# Editing a minibinder against an SRPBCC family protein

The target is an SRPBCC family protein from Actinomycetota, or possibly one domain of it.

Target sequence: MPSSTFERDIQVGSPADRCWAVLTDVERVAGWVTIADEVREHEYLAKYTVVLADQFGPFSVYADIDVDVTDVEEHRFIRFTGKGKDRKGGSSIRVEATMALEEQPSGTTIAVSGKYSVLGTIATMGSSTVRQKADGILDEFFTAASEELAAA

Starting binder sequence: NLTRKELMELLDDNFRKLFALIEYFADEGNFEVSNRARAASLRALEKFFRGEDLEDVIQDVEDALREFRGYL

Backbone model:
């Protein structure tokens, strides 16, 4: 399969400008995700490298993901792409994502959507296994976002 | 005797070698051998996910490597 899609949203109690400040602090957000081993900022809200380190089935995966922000509207949305390869070779990872904020009287809706594709050795694990890993990453992100942004 | 960590590292290395053979034979157009190697890899992965003994899974992958290297 060339790509898989994802879409999730949550409601948090914080206003959009606080959500934006937290969610664009990329080092903080990476700390929410267990497999995010390192973040390097090359240009604020434009270019980053995220190192993923994980045991995925029998595979020890270390991947350097080059992240490019492709579209930004402050306090409203950020769109980005990520692409990288496993350091041992044989696998590649691509992601395209949009994070959007919609403020409401009682807080903010945080919506994340996009698609990903995994090719090569890691993809032989099967699409359902790869999706389960991706869903776990999203679970960690949204759990931490809900905790940090729950109250004003 | 090898630790669990060392066994997992060996599995990682051996599976990657087997997948490299699968790709090599596919690139050469030898789809019959490539598909057989892929089937062997999938059987070993299934055993791994069922929680079978790591040494048994390693042996299966090593046996597959020996078999399919014979077609080089």
């Amino acid at each position: 399969m060339p790509s898989s899609t994802f879409e999730r949203d949550i409601q948090v109690g914080s206003p959009a400008d606080r959500c934006w400040a937290v969610l664009t602090d990329v080092e903080r957000v990476a700390g929410w995700v267990t497999i995010a081993d390192e973040v390097r900022e090359h240009e604020y809200l434009a270019k980053y490298t995220v190192v993923l380190a994980d045991q995925f089935g029998p595979f020890s995966v270390y991947a350097d993901i080059d992240v490019d922000v492709t579209d930004v509207e402050e306090h409203r949305f950020i769109r980005f792409t990520g692409k990288g390869k496993d350091r041992k070779g044989g696998s590649s990872i691509r992601v395209e994502a949009t994070m959007a904020l919609e403020e409401q009287p009682s807080g903010t809706t945080i919506a994340v959507s996009g698609k990903y594709s995994v090719l090569g050795t890691i993809a032989t694990m099967g699409s359902s296994t790869v999706r389960q890993k991706a869903d776990g990453i999203l679970d960690e992100f949204f759990t931490a976002a809900s905790e940090e942004l729950a109250a004003a | 005797n090898l630790t669990r960590k060392e066994l997992m590292e060996l599995l990682d290395d051996n599976f990657r070698k087997l997948f490299a053979l699968i790709e090599y034979f596919a690139d050469e157009g030898n789809f019959e051998v490539s598909n057989r190697a892929r089937a062997a890899s999938l059987r070993a992965l299934e055993k791994f996910f069922r929680g079978e003994d790591l040494e048994d899974v390693i042996q299966d992958v090593e046996d597959a490597l020996r078999e399919f290297r014979g077609y080089l």

Every structure and binding effect described here comes from computation, and none has been measured.

## The target's Gly57 to Ser60 stretch

Does changing the binder's Phe48 to Tyr give tighter binding than the parent sequence, the best design so far? No, predicted binding is less tight. Phe48, on helix 2, rests against target Gly57 and Pro58. Tyr keeps both contacts and adds a hydrogen bond to the Gly57 backbone, but that bond may not repay the cost of taking a hydroxyl out of water. Phe48 stays.

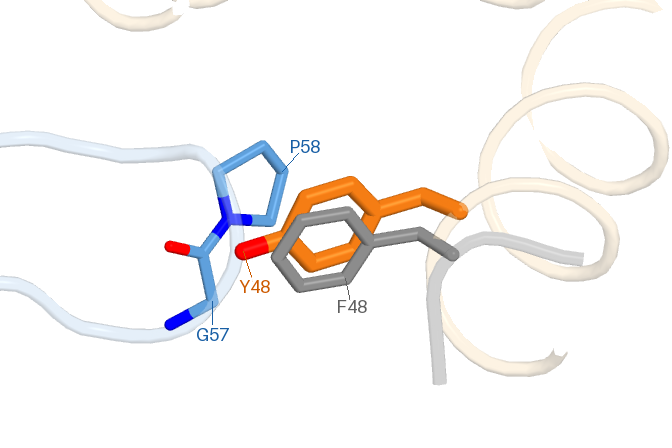
Binder Phe48 to Tyr beside target Gly57 and Pro58, with the old side chain gray, the new one orange and target residues blue. Each close-up shows one of several predicted models, with close polar atoms joined by dashes; the text counts only contacts that most of the models share.

Can you tell whether Phe15 to Leu with Phe19 to Tyr, both on the binder's helix 1, improves or worsens binding? The pair improves predicted binding and joins the parent sequence. Leu15 keeps the nonpolar contacts with target Pro58 and Phe59. Tyr19 retains target Thr121 and Thr124 but exchanges Phe59 for Gly120, and its hydroxyl may suit these more polar surroundings. Nearby, binder Leu11 now reaches target Pro58, and binder Asp12 gains a hydrogen bond to the target's Ser60 backbone. Neither edit can take the credit alone.

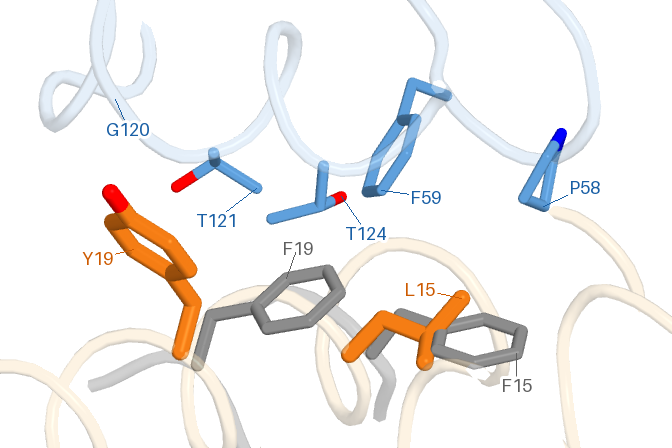
Binder Phe15 to Leu and Phe19 to Tyr, with target Pro58, Phe59, Gly120, Thr121 and Thr124.

Would Leu11 to Phe with Asp12 to Tyr be a step backward for this binder? Yes, predicted binding worsens greatly, and both edits are dropped. Leu11 lay against target Pro58, while Asp12 touched target Phe59, bonded to the Ser60 backbone and formed a salt bridge with Lys88. The variant cannot be placed reliably on the target, so lost charge and added bulk are only plausible causes.

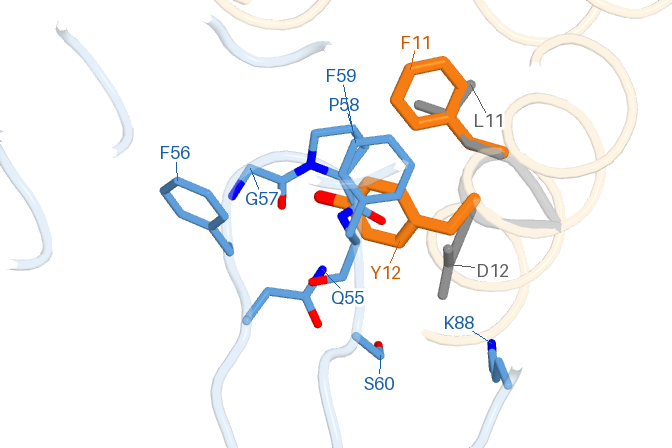
Binder Leu11 to Phe and Asp12 to Tyr, overlaid on the parent's pose near target Gln55 through Ser60 and Lys88.

Hypothetically, would Asp13 to Trp with Phe48 to Asn make this binder worse or better? Far worse, the prediction says, so the parent sequence stands. No dependable bound arrangement emerges. Trp cannot replace the salt bridge from Asp13 to target Lys88, and a small, polar Asn probably covers target Gly57 and Pro58 poorly. Either loss could be responsible.

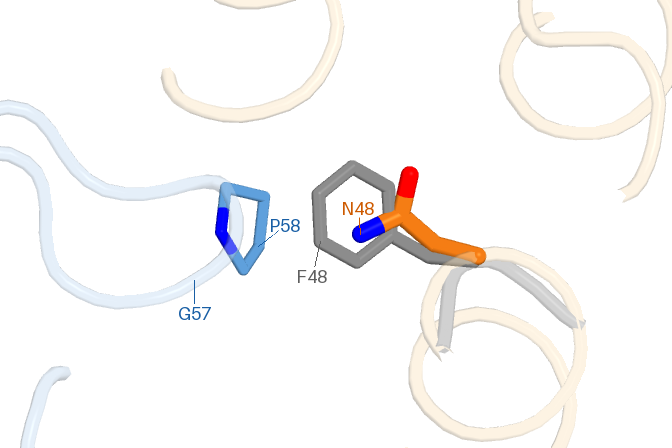
Binder Phe48 to Asn, overlaid on the parent's pose beside target Gly57 and Pro58.

## Helix 1 and the target's Asp86 to Gly90 loop

Does Ala20 to Lys make this a weaker binder? No, it is predicted to be a stronger one, and Lys20 is carried forward. Neither side chain at this helix 1 position makes lasting contact with the target, so the contacts do not explain the gain.

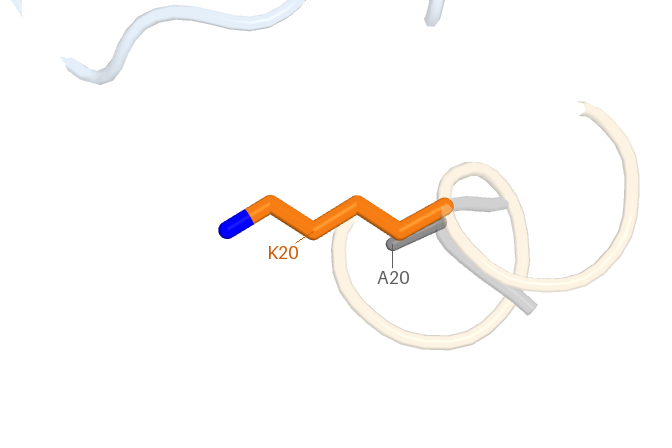
Binder Ala20 to Lys, with no target residue near enough to draw.

Does the binder hold the target more tightly after Arg16 to Glu? No, it is expected to hold far less tightly, and Arg16 stays. In the parent sequence, this arginine forms a salt bridge with target Asp86, donates hydrogen bonds to the backbones of Ser60 and Gly89, and lies against Phe59, Thr121 and the similarly charged Lys88. The variant's placement is uncertain, but a Glu side chain cannot donate those bonds and would probably repel Asp86.

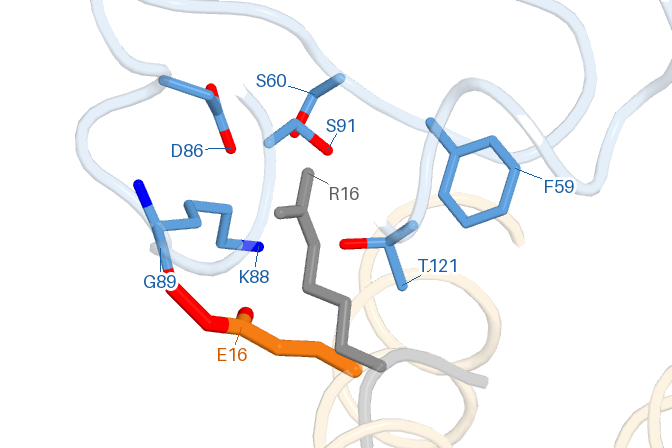
Binder Arg16 to Glu, with target residues including Ser60, Asp86, Lys88 and Gly89.

Do the binder edits Asp12 to Ser and Phe49 to Tyr together improve or worsen binding? They worsen predicted binding sharply and are discarded, with no trustworthy model of the complex. Ser lacks the charge that paired Asp12 with target Lys88. Tyr adds a polar group to a helix 2 ring that sat against target Gly57 and Met125. This trial cannot separate the two effects.

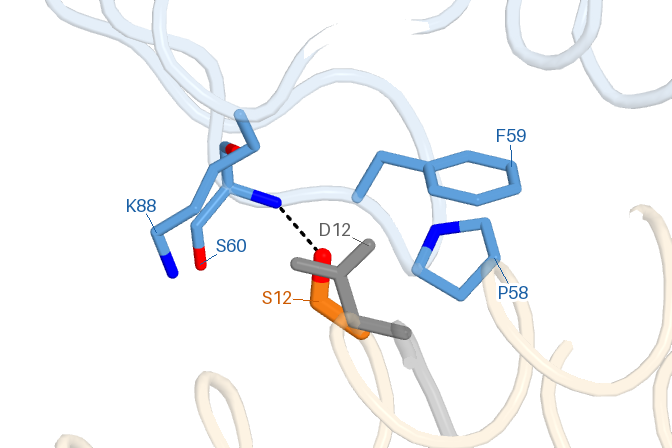
Binder Asp12 to Ser, with target Pro58, Phe59, Ser60 and Lys88.

Would Met8 to Lys with Phe48 to Asn set the binder back? Yes, modelled binding is much worse, and neither edit is kept. Met8 only grazed target Gln55, Gly57 and Pro58, whereas Phe48 sat against the last two. Losing that ring again is a reasonable suspect, but the variant has no clear binding position, and the new charge may also matter.

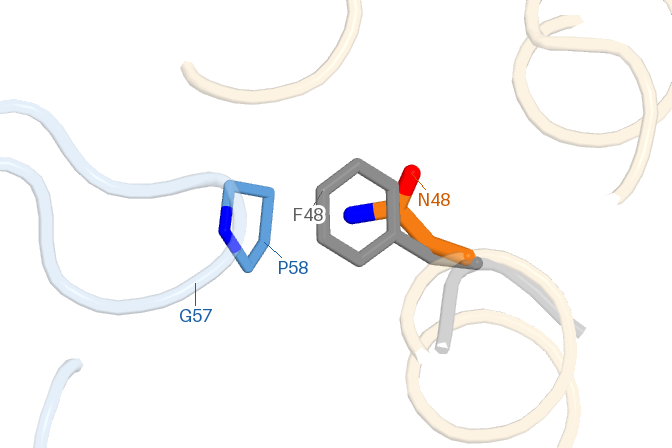
Binder Phe48 to Asn, superimposed on the parent's pose at target Gly57 and Pro58.

Suppose the binder takes Asp13 to His and Arg16 to Lys: is it worse or better? It is predicted to be far worse, with no reliable fit to the target, so the parent sequence is unchanged. His gives up the negative charge facing target Lys88. Lys16 remains positive but lacks arginine's broad, flat tip, which can bond to several partners at once. Charge alone may therefore be insufficient at position 16, though the accompanying edit leaves that unproven.

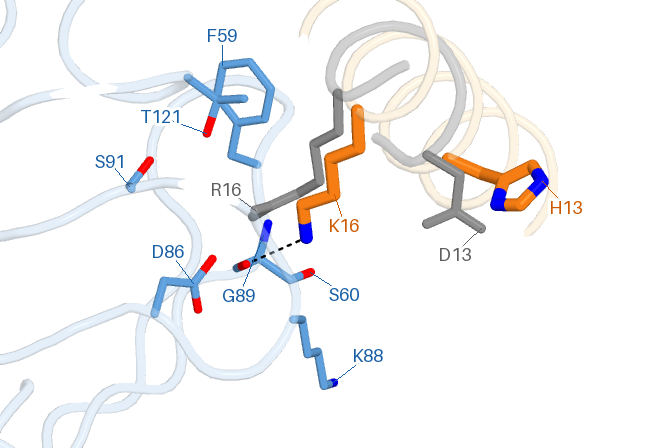
Binder Asp13 to His and Arg16 to Lys, with target residues including Ser60, Asp86, Lys88 and Gly89.

## Both helices, from target Pro58 to Thr124

Do Leu15 to Phe and Phe48 to Trp make this a weaker binder? Yes, computed binding is much weaker, and both edits are set aside. Phe15 still meets target Pro58 and Phe59, and Trp48 still meets Gly57 and Pro58, but binder Phe49 loses its contact with target Gly57. The larger rings may crowd a patch that is already filled.

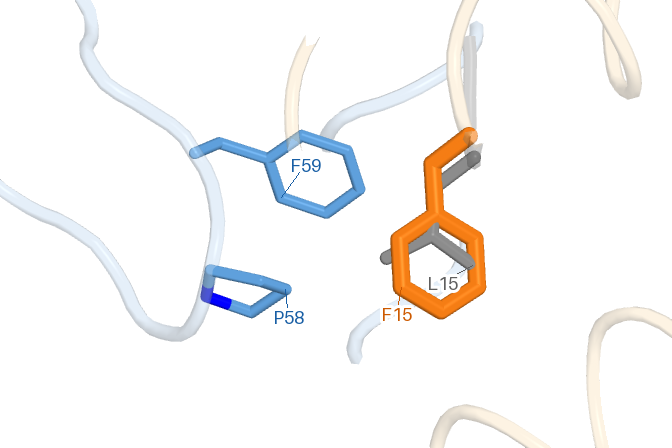
Binder Leu15 to Phe beside target Pro58 and Phe59.

Does a binder with Asp27 to Glu and Ser41 to Ile bind more tightly than the parent sequence? Yes, it is predicted to, and both edits are adopted. Position 27 has no steady target contact before or after. Ser41, on helix 2, had none either, but Ile reaches target Thr124, and binder Leu45 gains contact with target Met125. A wider nonpolar patch is a likely explanation, although Ile41 is not tested alone.

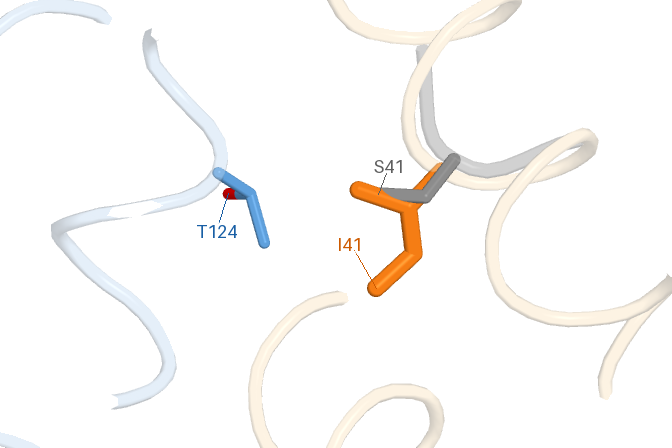
Binder Ser41 to Ile beside target Thr124.

Can you tell whether Arg38 to Phe with Arg50 to Lys, on the binder's helix 2, helps or hurts? It hurts predicted binding badly, so both arginines stay. Arg38 only brushed target Thr124. Phe settles against that threonine, but binder Ile41 loses its own contact there, perhaps a poor exchange. Position 50 has no lasting target contact in either form.

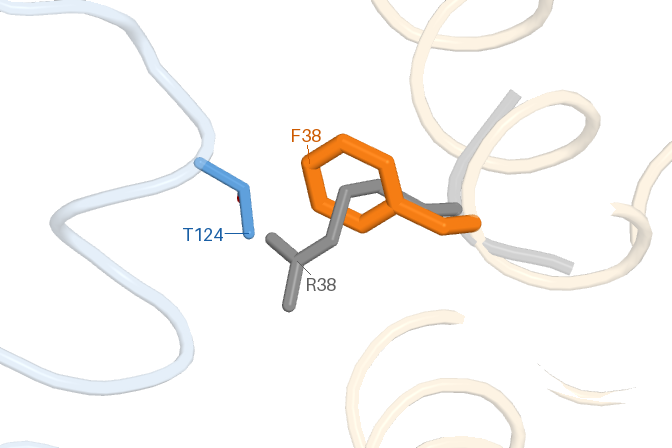
Binder Arg38 to Phe beside target Thr124.

Would Arg16 to Tyr with Tyr19 to Thr be a step backward for the binder? Yes, a large one in the prediction, and the pair is dropped. The new contacts cannot be read with confidence. Tyr16 cannot reproduce the salt bridge to target Asp86, and Thr19 is probably too short to span target Gly120, Thr121 and Thr124 as the ring did.

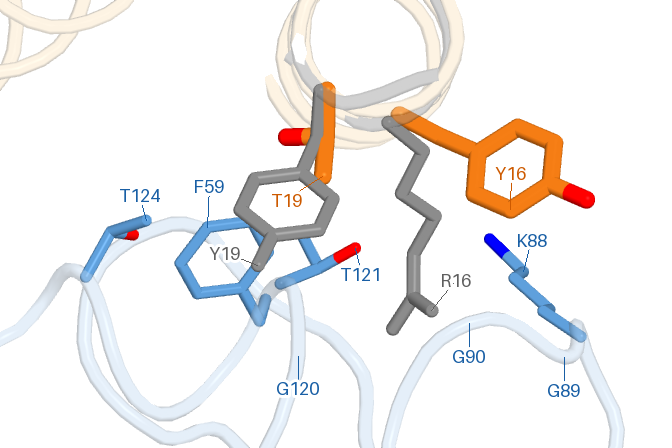
Binder Arg16 to Tyr and Tyr19 to Thr, overlaid on the parent's pose near target Phe59, Lys88, Gly89, Gly120, Thr121 and Thr124.

Would Leu11 to Val with Arg16 to Leu leave the binder worse or better at holding the target? Much worse, by prediction, and neither edit survives. The bound arrangement is again unresolved. Val may fall short of target Pro58, which Leu11 touched, while Leu16 offers none of arginine's polar bonds to target Ser60, Asp86 and Gly89.

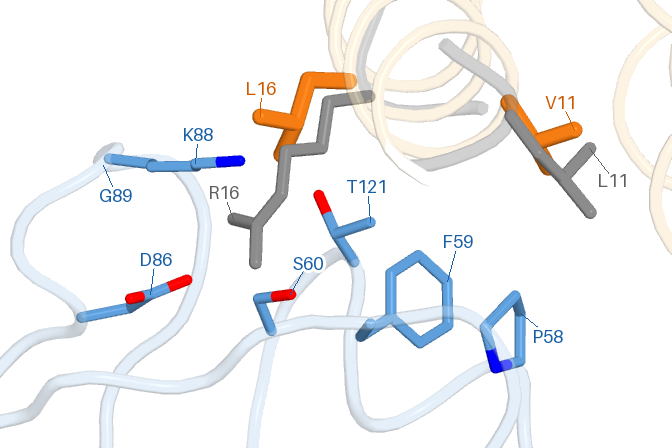
Binder Leu11 to Val and Arg16 to Leu, overlaid on the parent's pose near target Pro58, Ser60, Asp86 and Gly89.

Does Arg38 to Phe alone make this a weaker binder? Yes, predicted binding is far weaker even without the edit at position 50, and Arg38 is retained. Both side chains merely skim target Thr124, and this time the binder's Ile41 contact is not lost. The contacts leave this drop unexplained, and displacing Ile41 cannot account for both Phe38 results.

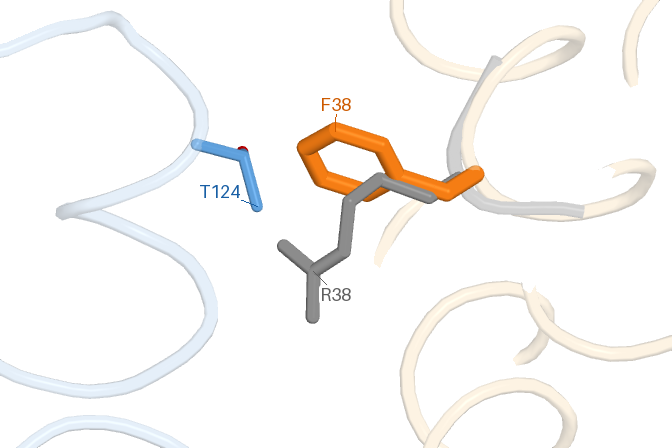
The single binder edit Arg38 to Phe, with target Thr124.

Does the binder grip more tightly with Ala40 to Ser? No, it is expected to bind about as tightly as the parent sequence, which is kept. Neither residue at this helix 2 position steadily touches the target, consistent with a neutral result.

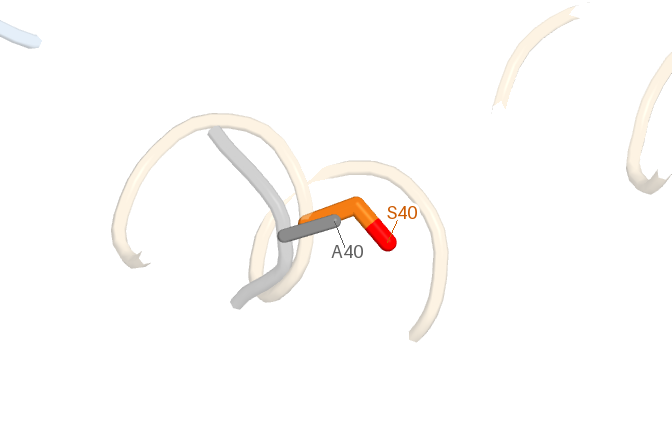
Binder Ala40 to Ser, with no target residue near enough to draw.

## The interface as a whole

The best design carries Phe15 to Leu, Phe19 to Tyr, Ala20 to Lys, Asp27 to Glu and Ser41 to Ile. It is predicted to bind far better than the starting binder, with a confidently modelled interface.

Final binder sequence: NLTRKELMELLDDNLRKLYKLIEYFAEEGNFEVSNRARAAILRALEKFFRGEDLEDVIQDVEDALREFRGYL

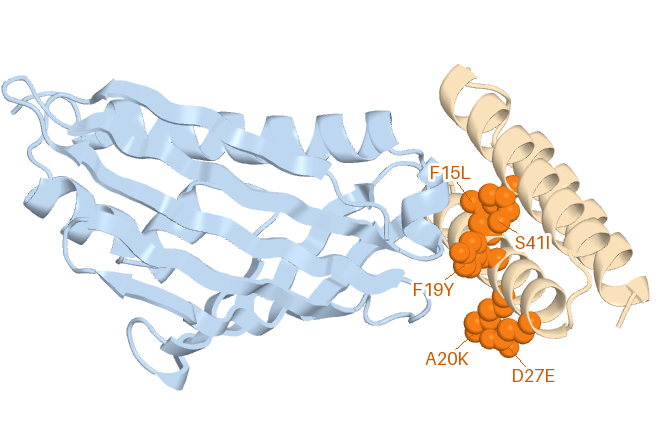
The whole final complex, with the target pale blue, the binder pale orange and side chains that differ from the start as orange spheres.

What does this target want from a binder? The predictions favor arginine at binder position 16, reaching target Asp86 and the backbones of Ser60 and Gly89, with binder Asp12 and Asp13 facing target Lys88. Around target Gly57 to Phe59, they favor nonpolar cover from binder Leu11, Leu15, Leu45, Phe48 and Phe49. Along the target helix bearing Thr121, Thr124 and Met125, they favor the binder's Tyr19 ring and aliphatic Ile41, joined by Leu45 and Phe49. Binder Lys20 and Arg38 are also preferred, for reasons the contacts do not reveal.

Single edits argue against reversing the binder's charge at position 16, adding a hydroxyl to Phe48, or placing Phe at 38. With less certainty, because those edits come in pairs, the predictions also disfavor removing the acids at 12 and 13, enlarging the side chains around target Pro58, or trading the binder's Phe48 for a small polar residue.